# Supplementary Note: Sequence changes in a nanobody against the acyl-CoA thioester hydrolase YbgC

The target was YbgC, a bacterial acyl-CoA thioester hydrolase; enzymes of this kind cleave the thioester bond that joins an acyl group to coenzyme A. The sequence used may represent one domain of the protein.

Target sequence: MIESRSQITVRYAETDMMGIVYHGNYLPWFEVGRTTLLKECGFPYRELESQGYLLPVIELGVKYQRPALYDDTLTIITRLKERPSLRIHLEYEVRRGDELLVTGFTTHVFINKAGEPVRPPATLVARMQELFAP

The binder was a nanobody, a single antibody domain that contacts its target mainly through three loops, CDR1, CDR2 and CDR3. Residues are numbered sequentially along each chain, not by an antibody scheme.

Starting binder sequence: EVQLAESGGGLVEPGGSLRLSCAASGRVLRIHLLGWGRQAPGKQRELVATITSNGYAYYVDSVKGRFTISRDNAKNTVYLQMNSLKPEDTAVYYCNALYQVTEDKFAASWGQGTQVTVSS

Computed backbone of the complex, before any changes:
């Protein structure tokens, strides 16, 4: 299992007039977590794109348990539990200290710039084999 | 294989609106994404918007707030409501599907395109 942690401070623009984070605003935070995890594995999104790979979300789910509030400091925990094959499946937790606020997942597939599904880059496959080795 | 049939293109003045639709057909395990790309003359085709089967939409920055993508899963149809159209939106708009053929195989389909022209 591979895990990354990112910290976010909730901004006023991300909240409604009562200081509660809009439901859709957790998705950009998932993106922060995903981007961070891949960069820590050696695959910044910019580098993947320069090699002709795009990584669209094909499935996404979010469960809202408790609201985040303006000026909260949140930890985004992003987990890659299974070695990628044709898909990358990521799970997310949004926490305020030890308090779980939101969980979610995204599933991605590699496509080329023509929009056609492709196998993951060979260097990524090799790196993931190393990271998931016993 | 998924087959795609677009409609709704045309000529419109700047600031006007158009609604594109695209019907998807074919026997596949699951259509994960439906969406739209566009290709302006002399440019590469670019993504415009996509939507997942449970309704999560993505938009490129140039169309956020002006375009709305929606999907009717019962009809396997995707729509693009284009408001506040600008001359730079002039392009051939292509419907796109990303789908699962078998447990271990994904594929993509593109429509033949529909022309959108924004001109005074």
């Amino acid at each position: 299992m591979i895990e990354s942690r990112s910290q976010i401070t909730v901004r006023y623009a991300e909240t409604d007039m009562m200081g509660i984070v809009y439901h859709g605003n957790y998705l950009p935070w998932f993106e922060v977590g995903r981007t961070t995890l891949l960069k820590e594995c050696g695959f910044p999104y910019r580098e993947l794109e320069s090699q002709g790979y795009l990584l669209p979300v094909i499935e996404l789910g979010v469960k809202y348990q408790r609201p985040a509030l303006y000026d909260d400091t949140l930890t985004i925990i992003t987990r890659l539990k299974e070695r990628p094959s044709l898909r990358i499946h990521l799970e997310y937790e949004v926490r305020r200290g030890d308090e779980l606020l939101v969980t979610g997942f995204t599933t991605h597939v590699f496509i080329n710039k023509a929009g056609e599904p492709v196998r993951p880059p060979a260097t990524l496959v090799a790196r993931m084999q190393e990271l998931f080795a016993p | 294989e998924v087959q795609l049939a677009e409609s709704g293109g045309g000529l419109v003045e700047p600031g006007g609106s158009l609604r594109l639709s695209c019907a998807a057909s074919g026997r596949v395990l699951r259509i994960h994404l439906l969406g739209w790309g566009r290709q302006a003359p002399g440019k590469q085709r670019e993504l415009v918007a996509t939507i997942t089967s449970n309704g999560y939409a993505y938009y490129v920055d140039s169309v956020k707030g002006r375009f709305t993508i929606s999907r009717d899963n019962a009809k396997n149809t995707v729509y693009l409501q284009m408001n506040s159209l600008k001359p730079e939106d002039t392009a051939v708009y292509y419907c796109n599907a990303l789908y699962q053929v078998t447990e271990d195989k994904f594929a993509a389909s593109w429509g033949q395109g529909t022309q959108v022209t924004v001109s005074s």

Structures and outcomes alike were computed with a structure prediction model, not measured, so whether any of these designs really binds is unknown.

The site on the target combined an exposed strand (Ile58, Glu59, Leu60) with the neighbouring loop residues Leu54, Pro56 and Val57, the helix residue Leu27, and further loops containing Leu86, Arg87, Val109, Ile111 and the stretch from Lys113 to Pro117. It was therefore largely greasy, with a few charges and exposed backbone groups.

In the starting model, the binder's CDR1 placed Arg30 in a salt bridge with target Glu59, while His32 and Leu33 lay against Ile58. In CDR2, Thr52 touched Ile58, Asn54 hydrogen-bonded to the backbone of Leu60, and Tyr56 covered Leu27 and Leu60. In CDR3, Leu98 sat on Ile111 and Pro117, Gln100 hydrogen-bonded to Arg87, and Phe106 nestled among Ile58, Arg87, Val109 and Pro117. The framework residue Trp110 hydrogen-bonded to the backbone of Ala114.

Each mutant below was compared with the best design so far, and its edits were carried forward only if it replaced that design.

## 1. Gln100 to Asp, with Asp104 to Phe

The interaction between the target and the variant carrying both CDR3 edits was predicted to suffer, and neither edit was kept. Asp100 exchanged the hydrogen bond to target Arg87 for a salt bridge, and Phe104 only grazed Leu86, as Asp104 had. Elsewhere, Leu98 lost its contact with Ile111 and His32 its contact with Glu59, although framework residues Arg45 and Trp110 gained contacts with Glu116. The weakened greasy contact of Leu98 may have mattered, but the contacts as a whole did not settle the result.

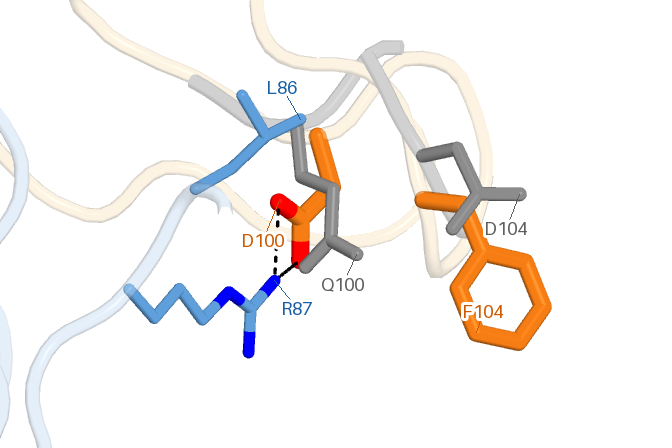
Close-up of Gln100 to Asp and Asp104 to Phe, with the old side chains in gray, the new ones in orange and the target's Leu86 and Arg87 in blue. The close-ups each come from a single predicted structure, whose polar contacts are dashed; the text follows the consensus of the predictions, so the two can differ.

## 2. Thr52 to Gln, with Tyr56 to Phe and Phe106 to Tyr

Once these three edits were made, the binder was predicted to grip the target more loosely than the best design so far, which stayed unchanged. Tyr106 kept all the contacts of Phe106 and added a hydrogen bond to target Arg87. In CDR2, however, Gln52 moved from Ile58 to Val57, Phe56 had no steady contact in place of Tyr56's hold on Leu27 and Leu60, and Asn54 lost its hydrogen bond to the backbone of Leu60. The likeliest reason was this loosening of CDR2, though the edits could not be judged separately.

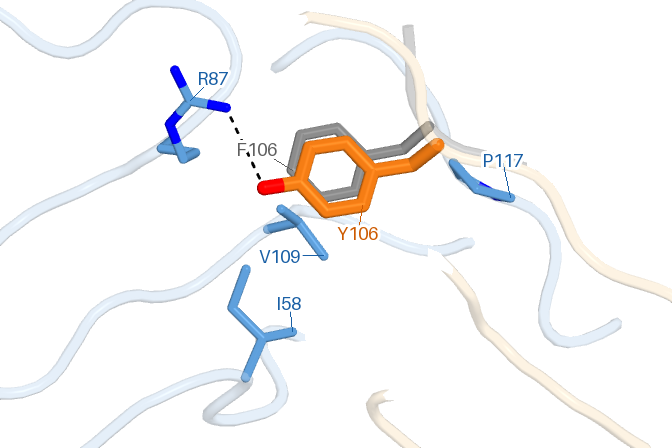
Close-up of Phe106 to Tyr with the target's Ile58, Arg87, Val109 and Pro117.

## 3. Tyr56 to Val, with Asp104 to Leu and Phe106 to Tyr

Here a smaller CDR2 side chain was examined together with two CDR3 edits. Predicted binding to the target was greatly diminished, and the mutant was dropped. The model no longer placed the binder reliably, so its new contacts could not be read. Valine is much smaller than tyrosine and has no ring, so it may have covered Leu27 and Leu60 poorly, but the three edits could not be told apart.

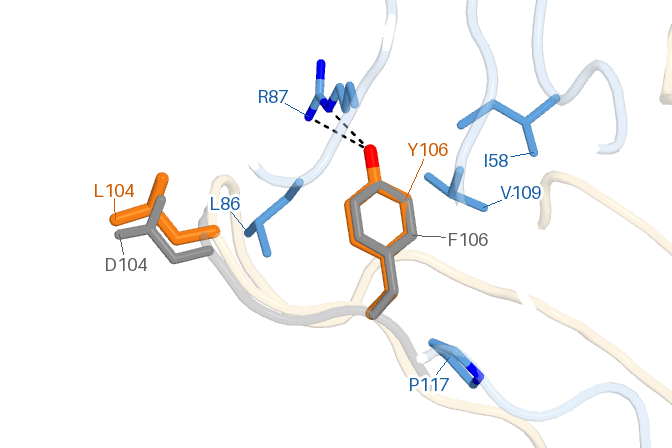
Close-up of Phe106 to Tyr and Asp104 to Leu with the target's Ile58, Leu86, Arg87, Val109 and Pro117.

## 4. Arg30 to Ser, with Leu33 to Val and Ala108 to Val

The outcome of these three edits was a large predicted loss of binding to the target, and the best design so far was retained. Before the change, Arg30 paired with target Glu59, Leu33 lay against Ile58, and Ala108 made only light contact with Gly115, Glu116 and Pro117. Afterwards the model gave no dependable placement. Serine carries no charge to pair with Glu59, which may have contributed, but no single edit could be blamed.

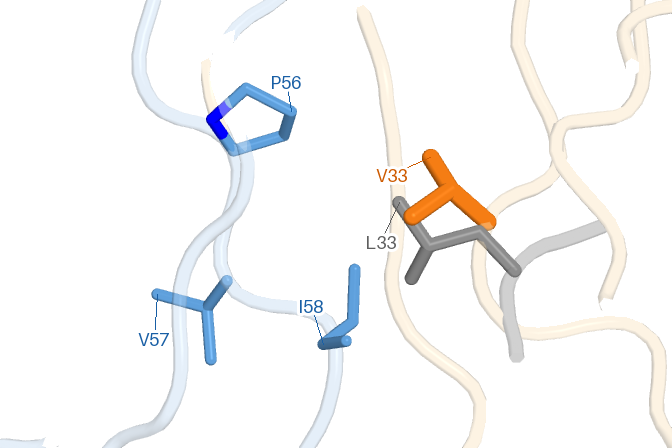
Close-up of Leu33 to Val with the target's Pro56, Val57 and Ile58.

## 5. Arg30 to Val, with Tyr56 to His

Introducing both edits into the binder lowered its predicted affinity for the target, so neither was adopted. Val30 made no steady contact where Arg30 had formed a salt bridge with Glu59. His56 still touched Leu60 and reached Val57, but lost Leu27. An uncharged side chain at position 30 and a smaller ring at position 56 plausibly both cost something; their shares remained unknown.

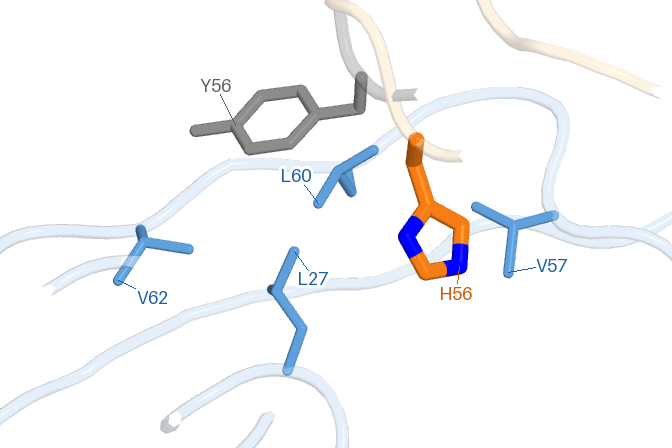
Close-up of Tyr56 to His with the target's Leu27, Val57, Leu60 and Val62.

## 6. Leu98 to Gly, with Ala107 to Pro

The interaction between the target and the variant with these two CDR3 edits was predicted to suffer badly, and the mutant was not kept. Leu98 had rested on target Ile111 and Pro117, while Ala107 had only brushed Pro117. The altered binder had no trustworthy modelled position. Glycine has no side chain with which to cover the greasy patch, a probable part of the loss, although the proline edit was not tested apart from it.

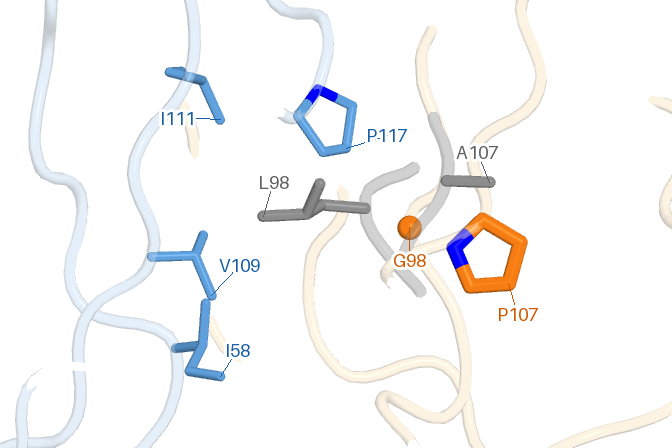
Close-up of Leu98 to Gly and Ala107 to Pro with the target's Ile58, Val109, Ile111 and Pro117.

## 7. Leu98 to Tyr

Once this single edit was made, the binder was predicted to grip the target far more loosely than the best design so far, and leucine was retained. The model could not place the mutant securely, so the fate of the contacts with Ile111 and Pro117 was unclear. Tyrosine is larger than leucine and may not have been accommodated in this version of the binder.

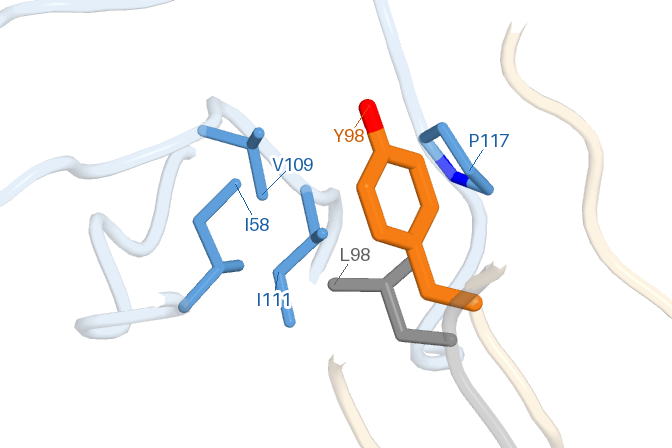
Close-up of Leu98 to Tyr with the target's Ile58, Val109, Ile111 and Pro117.

## 8. Leu98 to Ile

Here the same position was examined with a side chain of leucine's size but a different branching pattern. Predicted binding to the target was diminished, and the edit was not kept. Ile98 only skimmed Ile111, Gly115 and Pro117, whereas Leu98 had sat firmly on Ile111 and Pro117. Greasiness alone was apparently not enough; the shape of the side chain seemed to matter too.

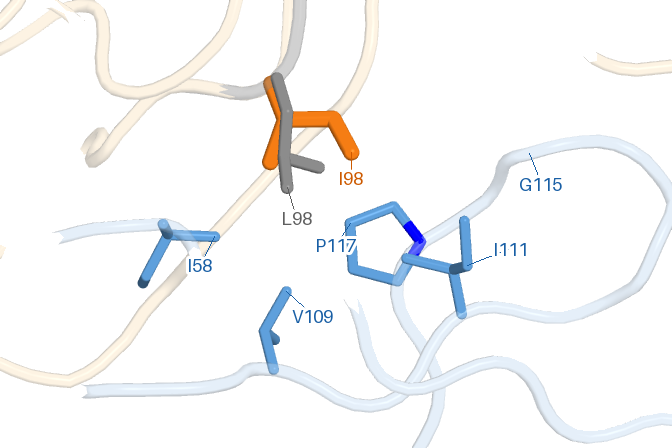
Close-up of Leu98 to Ile with the target's Ile58, Val109, Ile111, Gly115 and Pro117.

## 9. Leu33 to Val, with Thr52 to Asn and Gln100 to Pro

The outcome of this triple mutant was no real change in predicted binding to the target, and the best design so far stayed in place. Val33 kept its contact with Ile58. Asn52 also touched Ile58 and added a hydrogen bond to the backbone of Val57. Pro100, whose side chain cannot hydrogen-bond, merely grazed Arg87. Gains in CDR2 may have offset that loss in CDR3.

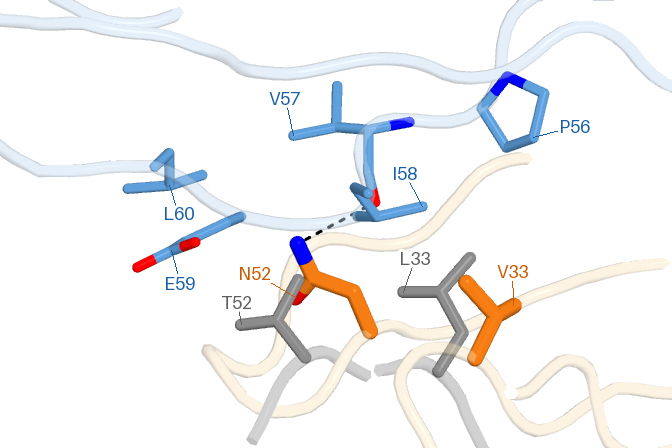
Close-up of Thr52 to Asn and Leu33 to Val with the target's Pro56, Val57, Ile58, Glu59 and Leu60.

## 10. Thr52 to Met, with Lys105 to Glu

Introducing these edits into the binder left its predicted affinity for the target essentially unchanged, and they were not carried forward. Met52 spread across Val57, Ile58, Glu59 and Leu60, a wider contact than Thr52 had made. Glu105 touched Leu86 as lightly as Lys105 had. The contacts did not explain why the broader coverage brought no overall benefit.

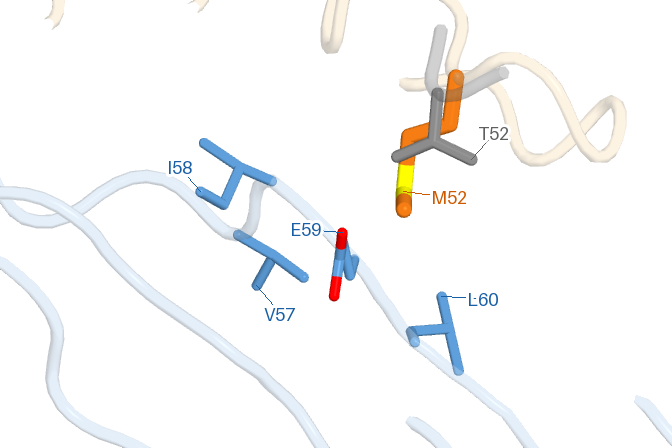
Close-up of Thr52 to Met with the target's Val57, Ile58, Glu59 and Leu60.

## 11. Asp104 to Leu, with Phe106 to Ile and Ala107 to Leu

The interaction between the target and this CDR3 variant was predicted to suffer, and all three edits were set aside. Ile106 kept Pro117 but lost Ile58, Arg87 and Val109, all of which Phe106 had covered. Leu104 and Leu107 made only the slight contacts of the residues they replaced. Isoleucine's smaller, ringless side chain probably covered less of the pocket, though the edits came as a group.

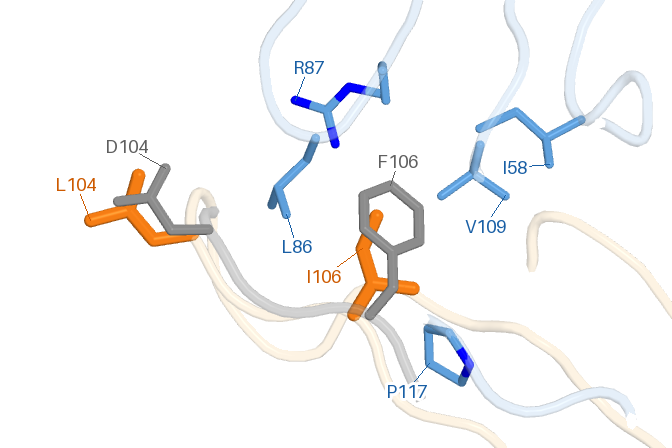
Close-up of Phe106 to Ile and Asp104 to Leu with the target's Ile58, Leu86, Arg87, Val109 and Pro117.

## 12. Thr52 to Asn

Once this edit was made on its own, the binder was predicted to grip the target more tightly than the best design so far, and it became the new best. Asn52 kept the contact with Ile58 and added a hydrogen bond to the backbone of Val57. Asn54 also settled against Leu60. These gains came despite the loss of Arg30's salt bridge with Glu59 and His32's contact with the same residue. Asparagine's polar amide probably suited the exposed backbone here.

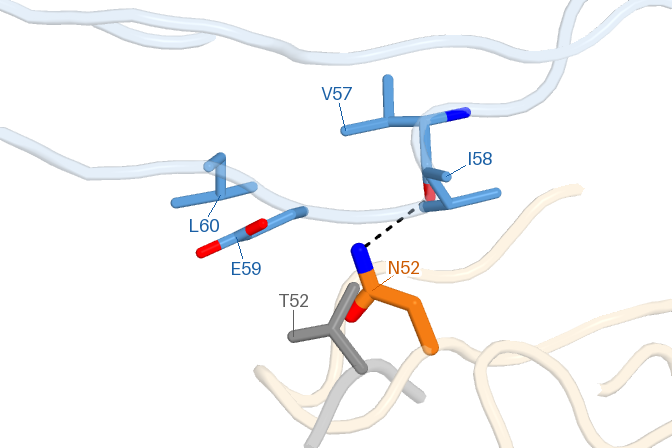
Close-up of Thr52 to Asn with the target's Val57, Ile58, Glu59 and Leu60.

## 13. Tyr58 to Met, with Leu98 to Tyr and Gln100 to Asp

Here three edits were examined on the Asn52 background. Predicted binding to the target was enhanced, and all three were carried forward. Met58 lay on Pro56, where Tyr58 had only brushed Leu54. Tyr98 covered Ile111, Gly115 and Pro117 and hydrogen-bonded to the backbone of Gly115. Asp100 formed a salt bridge with Arg87, which Gln100 had barely touched. Phe106 gave up Ile58 and Arg87, while Arg45 gained contacts with Ala114 and Glu116. Opposite charges at Asp100 and Arg87 offered one plausible benefit, but the credit could not be divided.

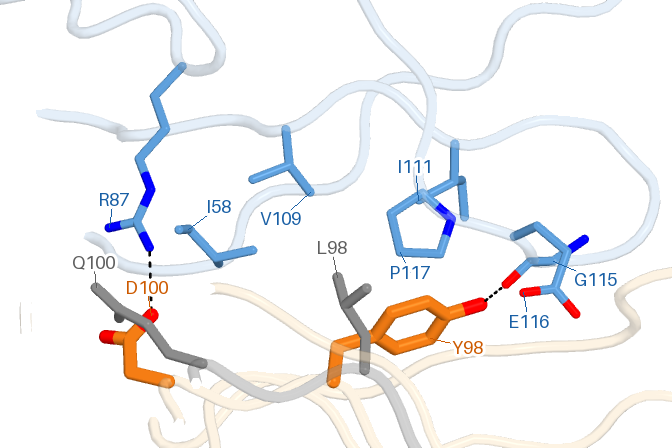
Close-up of Leu98 to Tyr and Gln100 to Asp with the target's Ile58, Arg87, Val109, Ile111, Gly115, Glu116 and Pro117.

## 14. Asn52 to Gln

The outcome of this single edit was a large predicted loss of binding to the target, so Asn52 stayed. Gln52 only grazed Val57 and Leu60, losing both the backbone hydrogen bond and the contact with Ile58. Asn54 lost its hold on Leu60 as well. Glutamine carries the same amide on a longer chain, so the extra length was the probable problem.

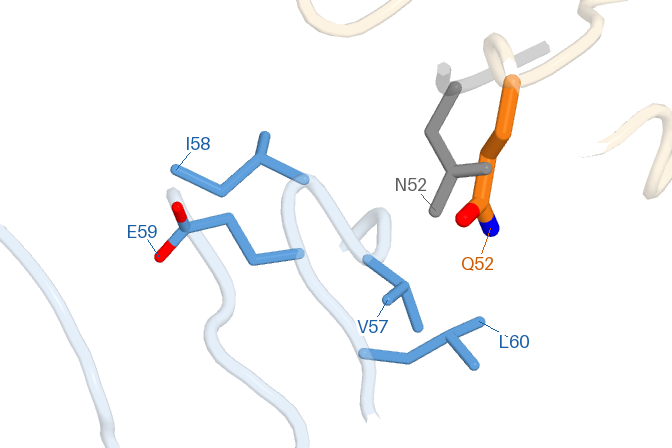
Close-up of Asn52 to Gln with the target's Val57, Ile58, Glu59 and Leu60.

## 15. Asn52 to Thr, with Asp100 to Glu

Introducing this pair into the binder lowered its predicted affinity for the target, and neither edit was kept. Thr52 touched Val57, Ile58 and Leu60 only lightly, without asparagine's hydrogen bond. Glu100 preserved the salt bridge with Arg87, as its matching charge would allow. The weaker contact at position 52 was therefore the likelier cause, though the two were not separated.

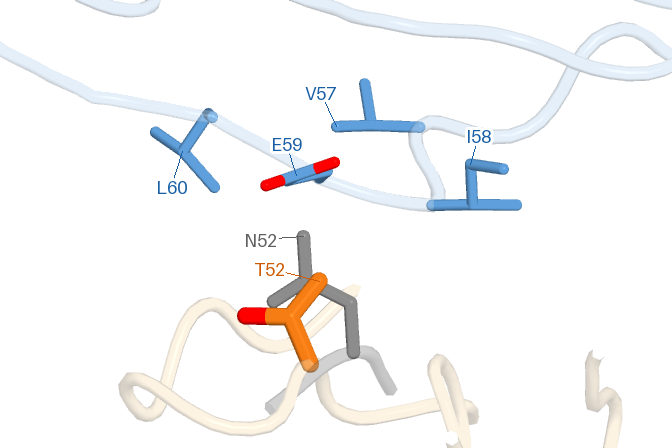
Close-up of Asn52 to Thr with the target's Val57, Ile58, Glu59 and Leu60.

## 16. Asn54 to Glu, with Phe106 to Ile

The interaction between the target and this double variant was predicted to be essentially unaffected, and the best design so far stood. Glu54 still lay against Leu60 but lost the hydrogen bond to its backbone. Ile106 held Val109 and Pro117, as Phe106 had, and also touched Arg87. The lost hydrogen bond may have been balanced by these and other small contact gains.

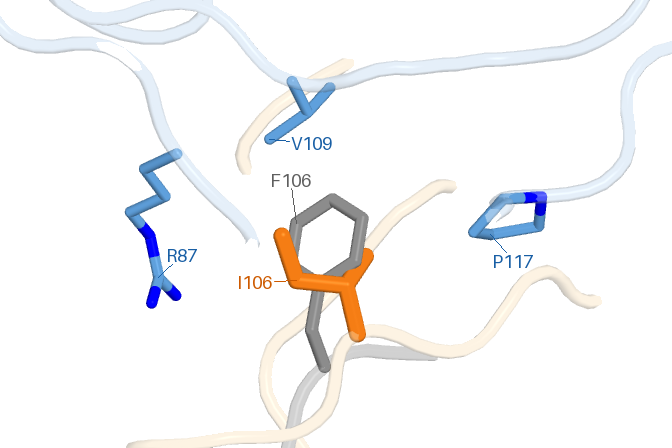
Close-up of Phe106 to Ile with the target's Arg87, Val109 and Pro117.

## 17. Ile31 to Leu, with Asn54 to Gln

Once these edits were made, the binder was predicted to grip the target more tightly than the best design so far, and both were carried forward. Gln54 kept the contact with Leu60 and the hydrogen bond to its backbone. Position 31 made no steady contact before or after. Nearby, His32 gained a hydrogen bond to Arg87, and Leu47 and Met58 both reached Leu54. Glutamine's longer amide side chain may have suited this position, but the pair was not separated.

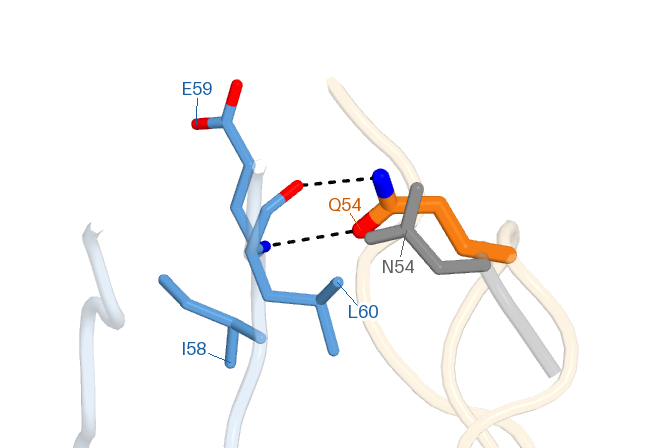
Close-up of Asn54 to Gln with the target's Ile58, Glu59 and Leu60.

## 18. His32 to Ile

Here the CDR1 histidine was replaced by a purely greasy residue. Predicted binding to the target was essentially unaffected, and His32 was kept. Ile32 still covered Ile58 but, lacking a polar group, could not hydrogen-bond to Arg87. Asn52 gained a hydrogen bond to the backbone of Ile58, which may have compensated.

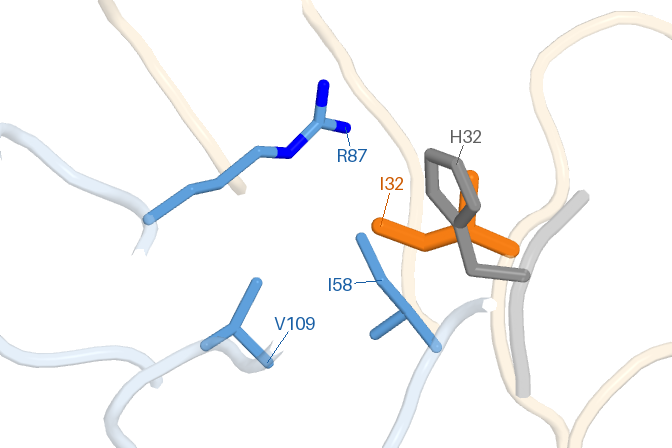
Close-up of His32 to Ile with the target's Ile58, Arg87 and Val109.

## The overall best design

The best design overall was the mutant combining Leu31, Asn52, Gln54, Met58, Tyr98 and Asp100. It was predicted to bind far better than the starting binder, with a confidently modelled interface.

Final binder sequence: EVQLAESGGGLVEPGGSLRLSCAASGRVLRLHLLGWGRQAPGKQRELVATINSQGYAMYVDSVKGRFTISRDNAKNTVYLQMNSLKPEDTAVYYCNAYYDVTEDKFAASWGQGTQVTVSS

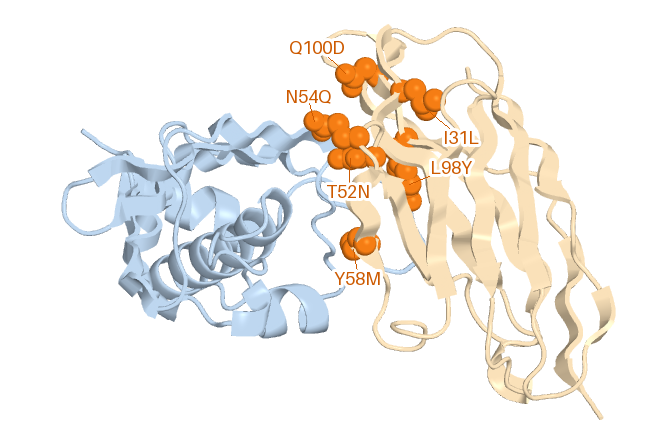
The whole final complex, with the target in pale blue, the binder in pale orange and the side chains that differ from the start shown as orange spheres.

## What this target wants from a binder

The predictions favored a CDR2 that combined short polar reach with greasy cover. Position 52 gave the clearest lesson: asparagine, hydrogen-bonded to the backbone of target Val57, improved the design alone, whereas glutamine there was strongly unfavorable. Position 54 favored an amide that could reach the backbone of Leu60, with glutamine part of an improved pair. Tyr56 was best left alone, since every mutant that replaced it ranked lower, though always alongside other edits. Met58 offered greasy contact with Leu54 and Pro56, but its own contribution was not isolated.

In CDR3, position 98 needed a side chain that covered Ile111 and Pro117. Leucine served the early design and isoleucine did less well; tyrosine failed alone there, yet appeared in the improved mutant with Asn52, Met58 and Asp100, so its value seemed to depend on context. An acid at position 100 could pair with Arg87, but that salt bridge did not guarantee a gain. At position 106, a greasy side chain on Val109 and Pro117 was favored, with phenylalanine the safer choice and isoleucine tolerated in one setting.

In CDR1, greasy contact with Ile58 from positions 32 and 33 appeared useful, while the histidine itself was replaceable. The salt bridge from Arg30 to Glu59 was dispensable once Asn52 was present. Framework residues Arg45, Leu47 and Trp110 completed the modelled interface around Leu54 and the stretch from Lys113 to Glu116, but were never edited. Overall, the predictions advised against stripping side chains from the greasy patches, lengthening position 52, or counting on a new charge pair to make up for lost contacts elsewhere.